Scientist: What surface does the binder cover on this GFA family protein from Paradevosia shaoguanensis? These are the starting sequences.

Target: MSRLPRFPVEGRCLCGAASYVLAASPLAVYACHCRDCQRFASGPYAIGIIVNRKDMVFPQPAALASTQRRGDSGRIVRQFACAQCGTRLWHEADHAPDTIILRAGTLDEPGWARPAVHSWTRSRLPWVDLGDEPQFAGAVPSRDVLYDAWRAWLDAGET

Binder: GDEDEEEENAELFRQLRETLEQLEEEYRAVKNGEKMPNASADDRETALRILKILIRKAREVIAKFENGNFSDQIRAQARNIKFMYASAREFMSQ

Backbone model:
Amino acid sequence: MSRLPRFPVEGRCLCGAASYVLAASPLAVYACHCRDCQRFASGPYAIGIIVNRKDMVFPQPAALASTQRRGDSGRIVRQFACAQCGTRLWHEADHAPDTIILRAGTLDEPGWARPAVHSWTRSRLPWVDLGDEPQFAGAVPSRDVLYDAWRAWLDAGET
Amino acid sequence: GDEDEEEENAELFRQLRETLEQLEEEYRAVKNGEKMPNASADDRETALRILKILIRKAREVIAKFENGNFSDQIRAQARNIKFMYASAREFMSQ
Repeated sequence: MSRLPRFPVEGRCLCGAASYVLAASPLAVYACHCRDCQRFASGPYAIGIIVNRKDMVFPQPAALASTQRRGDSGRIVRQFACAQCGTRLWHEADHAPDTIILRAGTLDEPGWARPAVHSWTRSRLPWVDLGDEPQFAGAVPSRDVLYDAWRAWLDAGET
Repeated sequence: GDEDEEEENAELFRQLRETLEQLEEEYRAVKNGEKMPNASADDRETALRILKILIRKAREVIAKFENGNFSDQIRAQARNIKFMYASAREFMSQ
């Protein structure tokens, strides 16, 4: 069985006021265990899905609220949430304007969005089991690490 | 007041019906090769599936409007479909 669904796939916030379509397979799926991601997800880690912006069918801007913060590197990260119910949908970084990072839990059918890499495991909650996927105590060295791990995961499913 | 809200709901309903008509025409034009003639077969098929999703969403909201349901959630969905169509047209223009 393929490790990917048939695209396009749909996602939405809890209340349905902000919905989207993802038209093509993502570039990567990963988990981040840093404290910021634990707070943003209100859970043990966040699952991010890196997708090309051009593959998105976006909800209307009026359905969204955004906040931004400056990261340690000075780069701006902008978080997008449903203005009505607060569900966090994706974030963007100014250094990678051609991509967005979807929150896996907003997919209508999220089961295929299995992380291929775990980052910031230094702050992993001690009862969380990470399995056999590649792990990094801090940040990954580059996005290529994420892309390569995801492709390897997908390629293993082809056999 | 109530009269203003009724006018807003009627306009929203009219706009959604118009959007559905545009979606249905775009679906036919892509399927018949009148639009996206130089796109790959895969890109045309993806566009058709996106348009089908939007058509389904529009019809579902129209049915709720026809049953008198103009709740905040349903009105927001109607407005969202219009913008999703505009966003999908950007995808199809690539």

Colleague: It covers a patch of loops and short strands. The binder's second helix lies across the target's Pro8, Glu10 and Val21, while its third runs past Ser19 and the stretch from Val57 to Pro61. All the structures and outcomes here are computed, not measured.

Scientist: What does R79K do, in the third helix?

Colleague: The mutant ranks about level with the starting design, which stays the current lead. Arginine and lysine both only graze the target's Gln60, and the charge is preserved, so little changes.

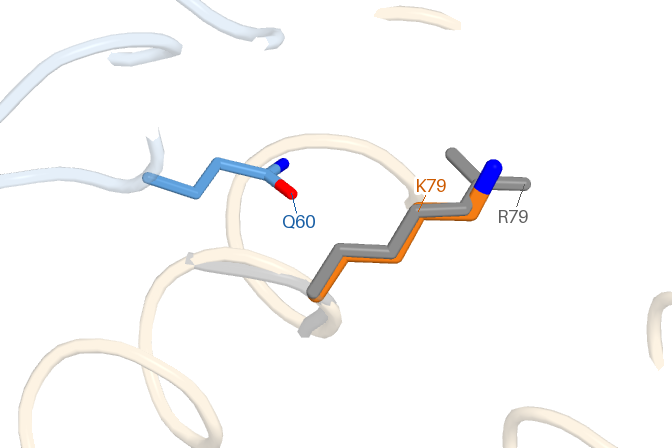
R79K beside the target's Gln60, with the old side chain in gray, the new in orange and target residues in blue. These views use one predicted model apiece and draw its polar contacts as dashes; the text goes by what most predictions agree on, which may be fewer bonds.

Scientist: And I53N+R79N, one mutation in each of those helices?

Colleague: That mutant ranks far lower, and no reliable bound arrangement emerges. The binder's Ile53 normally rests against the target's Pro8, Glu10 and Val21. A polar asparagine probably suits that largely nonpolar spot poorly, though the pair doesn't separate its effect from that of R79N.

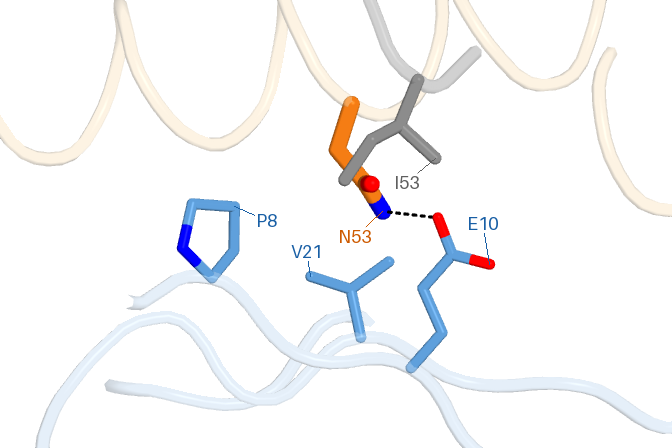
I53N with the target's Pro8, Glu10 and Val21.

Scientist: How about T46Y+R49Y in the second helix?

Colleague: Computed binding goes down sharply, and the binder's placement becomes uncertain. Its Thr46 only skims the target's Ala23, while its Arg49 lies against Pro8 and Arg6. Tyrosine removes the like charge beside Arg6, but the added rings may be too bulky. Either mutation could be responsible.

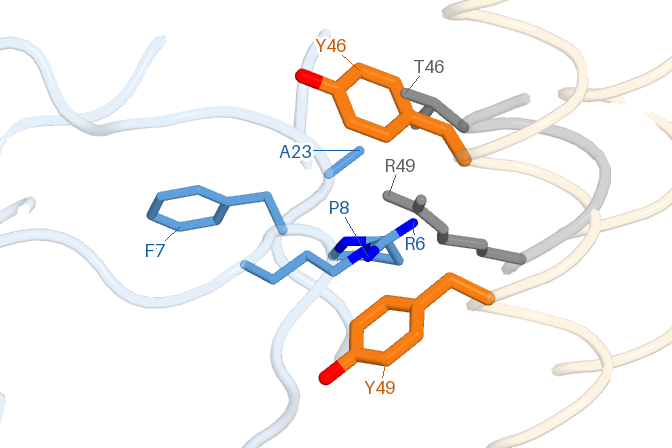
T46Y+R49Y with the target's Arg6, Phe7, Pro8 and Ala23.

Scientist: What happens with N80L, in the third helix?

Colleague: It is predicted to weaken binding greatly, leaving no trustworthy model of the complex. The binder's Asn80 touches the target's Pro59 and hydrogen-bonds to Ser19 and the backbone of Gln60. Leucine is similar in size, but its side chain cannot make those bonds, which likely explains the loss.

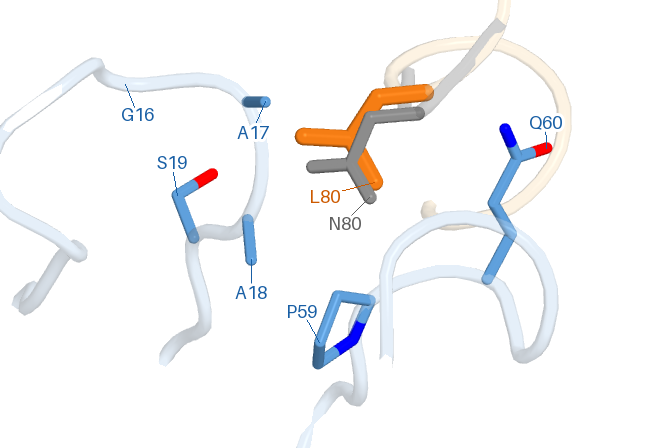
N80L among the target's Ala17, Ser19, Pro59 and Gln60.

Scientist: And Q73L, earlier in that helix?

Colleague: The modelled interface improves, and this mutant becomes the current lead. Glutamine hardly reaches the target's Cys15, whereas leucine settles against Cys15 and Ala17. The binder's Gln77 also gains a hydrogen bond to the backbone of the target's Gly16. A nonpolar side chain seems to help seat the helix on this loop.

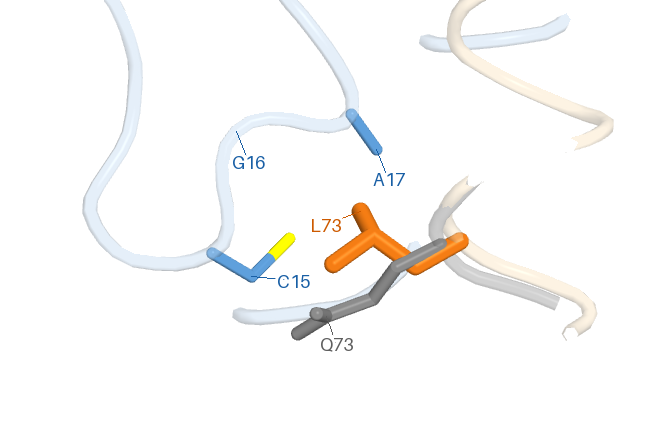
Q73L beside the target's Cys15, Gly16 and Ala17.

Scientist: With Leu73 in place, what does I50M+I53W do?

Colleague: It ranks far below the current lead, with no dependable docking. The binder's Ile50 normally meets the target's Pro8 and Val57, alongside Ile53 on Pro8, Glu10 and Val21. Both replacements are hydrophobic, so shape is the likelier problem. Tryptophan may crowd the site, but methionine could contribute too.

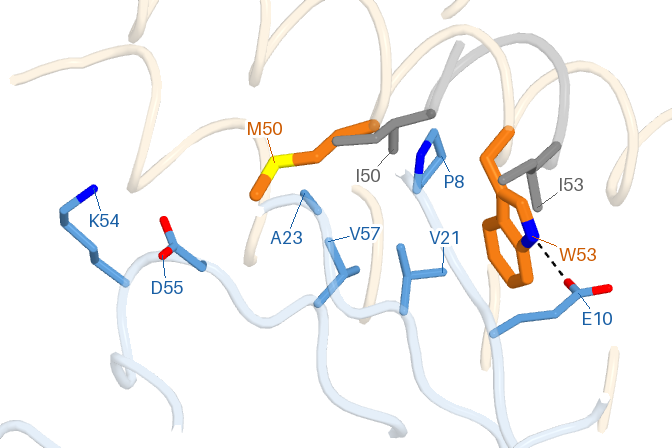
I50M+I53W with the target's Pro8, Glu10, Val21 and Val57.

Scientist: What about L73F?

Colleague: Computed binding goes down, so leucine stays. Phenylalanine touches the target's Cys15 and reaches its Gln84, but gives up Ala17. The binder's Gln77 also loses its bond to the Gly16 backbone. The ring apparently fits this loop less well than a branched aliphatic side chain.

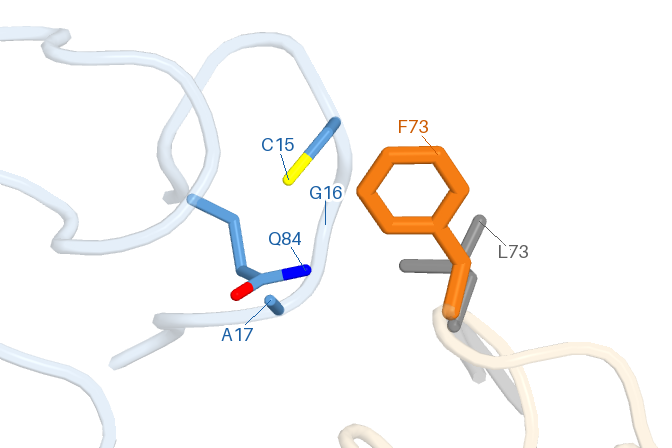
L73F with the target's Cys15, Gly16, Ala17 and Gln84.

Scientist: How does I53V fare, in the second helix?

Colleague: The modelled interface deteriorates badly. Valine keeps the contact with the target's Glu10 but loses Pro8 and Val21, and the binder's Leu73 slips off Cys15. Valine is just one carbon smaller than isoleucine, which suggests that this site needs filling precisely.

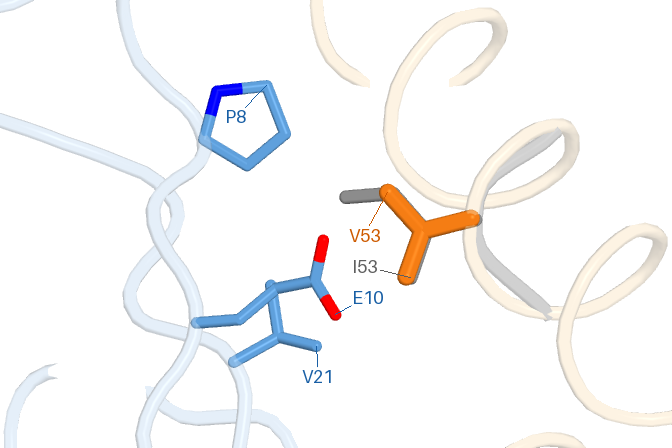
I53V with the target's Pro8, Glu10 and Val21.

Scientist: And F83K, in the third helix?

Colleague: That mutant ranks much lower than the current lead. The binder's Phe83 spreads over the target's Phe58, Pro59, Gln60 and Pro61, while lysine retains only Gln60. The bond from the binder's Gln77 to Gly16 disappears too. A flat ring probably covers this proline-rich stretch better than a flexible, charged chain.

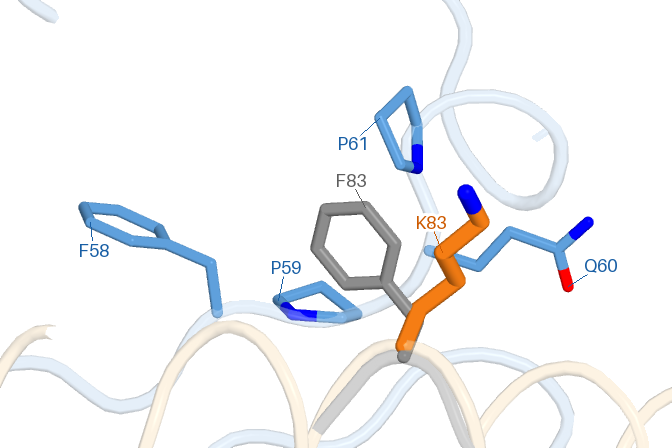
F83K against the target's Phe58, Pro59, Gln60 and Pro61.

Scientist: What does T46F do?

Colleague: It is predicted to weaken binding severely, and the binder finds no convincing position. Its Thr46 makes only glancing contact with the target's Pro8 and Ala23, but that need not mean there is room for a ring. Crowding here could also account for the earlier Tyr46 mutant.

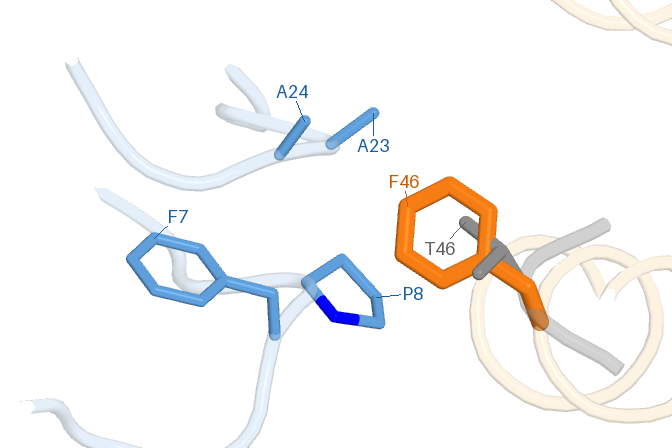
T46F near the target's Phe7, Pro8, Ala23 and Ala24.

Scientist: And T46V at the same position?

Colleague: Computed binding goes up, making this the current lead, with Val46 and Leu73. Valine brushes the target's Pro8 and Ala23 as threonine does, and now Phe7 as well. Such light contacts explain little. Exchanging a hydroxyl for a methyl may suit these nonpolar neighbours without adding much bulk.

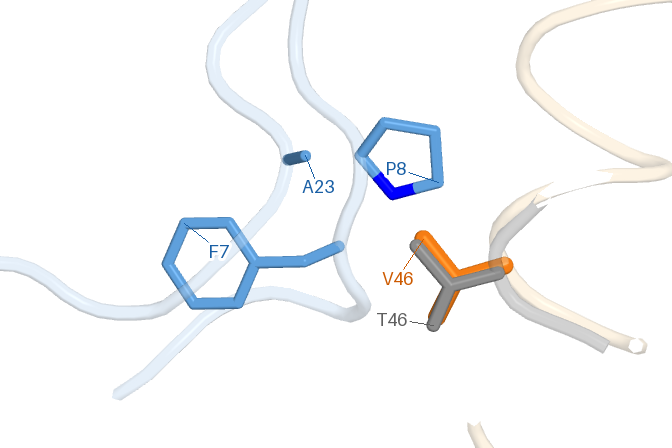
T46V near the target's Phe7, Pro8 and Ala23.

Scientist: What comes of S87Y, in the third helix?

Colleague: The mutant ranks far lower. The binder's Ser87 sits against the target's Val57 and hydrogen-bonds to the Phe58 backbone. Tyrosine touches both residues but loses the bond. Nearby, the binder's Phe83 loses contact with Phe58, its Ala88 with Val57 and its Phe91 with Asp55. The large ring seems to wedge the helix away.

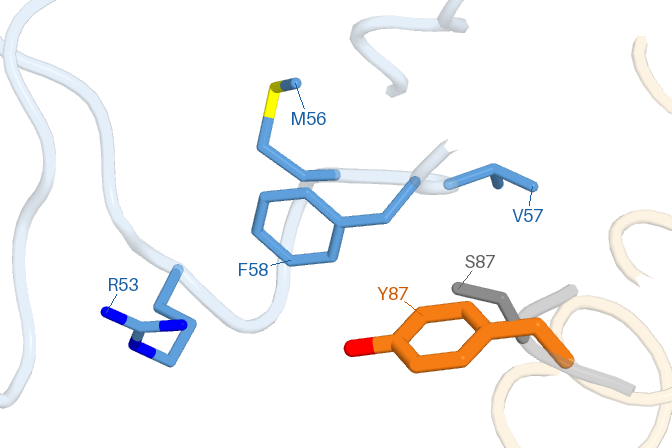
S87Y with the target's Met56, Val57 and Phe58.

Scientist: How about F83Y+F91W, along that same helix?

Colleague: The pair is predicted to strengthen binding, and both mutations join the current lead. The binder's Tyr83 covers the target's Phe58 through Pro61, just as phenylalanine does. Its Trp91 keeps the contacts with Ala23 and Asp55 and adds a hydrogen bond to Asp55, which the indole NH makes possible. That bond is a plausible contributor, but neither mutation appears alone, so the credit stays with the pair.

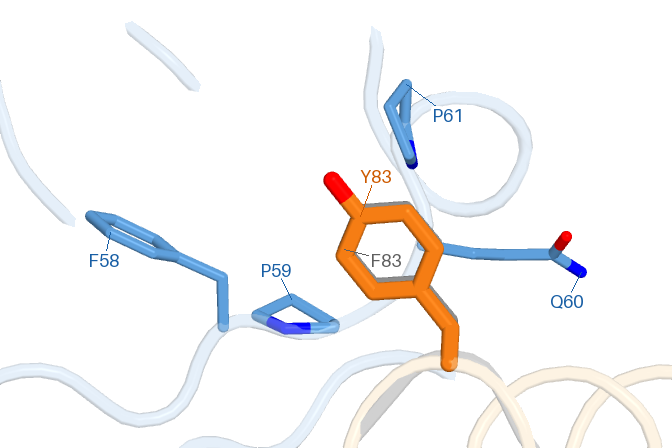
F83Y against the target's Phe58, Pro59, Gln60 and Pro61.

Scientist: And E45D, in the second helix?

Colleague: Computed binding is essentially unchanged, so the current lead keeps Glu45. Glutamate scarcely touches the target's Arg6, while aspartate forms a salt bridge with it. The contacts don't explain the lack of gain, though exposed salt bridges often add little because water competes for both partners.

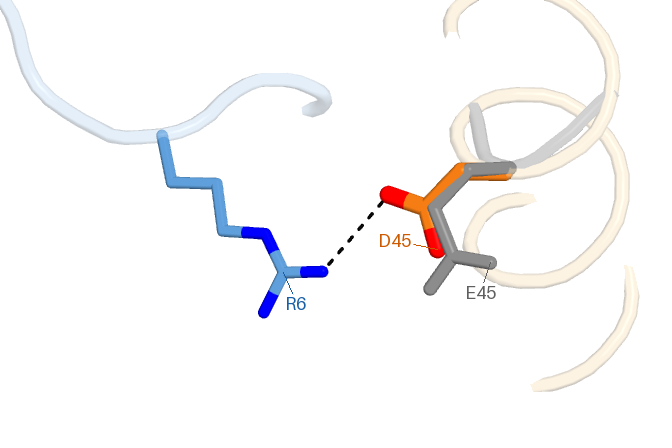
E45D beside the target's Arg6.

Scientist: What does I53V+L73Q do?

Colleague: The modelled interface deteriorates greatly. The binder's Val53 again loses the target's Pro8 and Val21. Its Gln73 trades leucine's contact with Ala17 for contact with Cys15 and a hydrogen bond to that residue's backbone. The binder's Asn80 gains a bond to Ser19, which its Met84 now touches too, but the bonds from Gln77 to Gly16 and from Trp91 to Asp55 vanish. The result fits the earlier I53V mutant and the preference for Leu73, though their shares here are unclear.

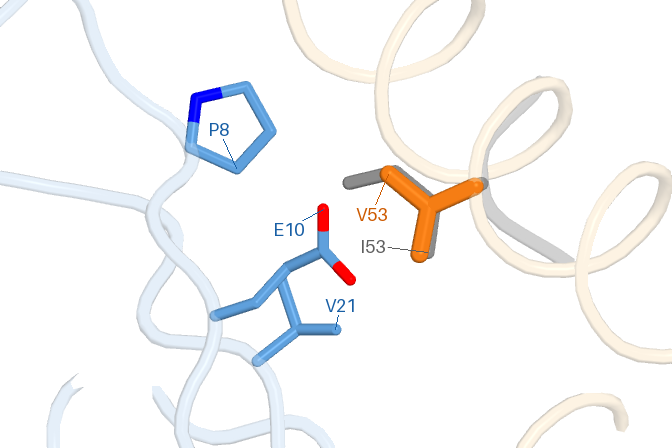
I53V with the target's Pro8, Glu10 and Val21.

Scientist: Which design is best overall?

Colleague: The one carrying T46V+Q73L+F83Y+F91W. It ranks far higher than the starting design, and its interface is predicted with confidence.

Its sequence is: GDEDEEEENAELFRQLRETLEQLEEEYRAVKNGEKMPNASADDREVALRILKILIRKAREVIAKFENGNFSDLIRAQARNIKYMYASAREWMSQ

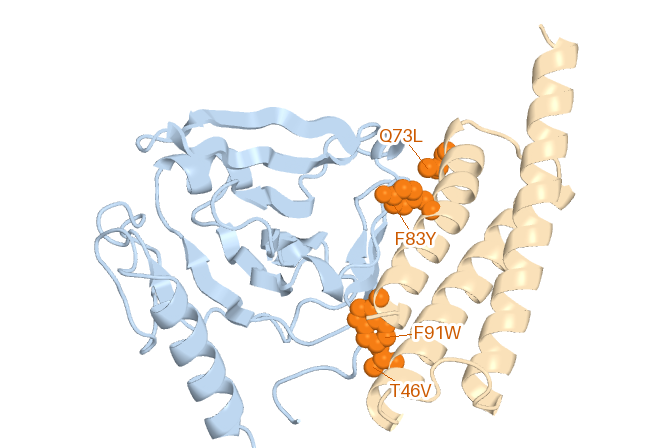
The whole final complex, with the target in pale blue, the binder in pale orange and the side chains that differ from the start as orange spheres.

Scientist: So what does this target want from a binder?

Colleague: On the binder's second helix, the predictions favor closely fitted aliphatic side chains: Ile53 against the target's Pro8 and Val21, and a compact Val46 by Ala23. The binder's Ile50 also meets Pro8 and Val57, and its Arg56 and Lys57 form salt bridges with Glu10, though none of these is changed on its own.

On the third helix, they favor Leu73 against the target's Ala17, an aromatic ring at 83 over Phe58 through Pro61, and Trp91 by Asp55, at least in company with Tyr83. The binder's Met84 and Ala88 cover the target's Val57. Polar side chains belong where they can bond to the target's backbone, as the binder's Gln77, Asn80 and Ser87 do.

They argue against rings at binder positions 46, 73 and 87, a shorter side chain at 53, leucine at 80 and lysine at 83. Swaps that preserve charge at 45 and 79 make little predicted difference.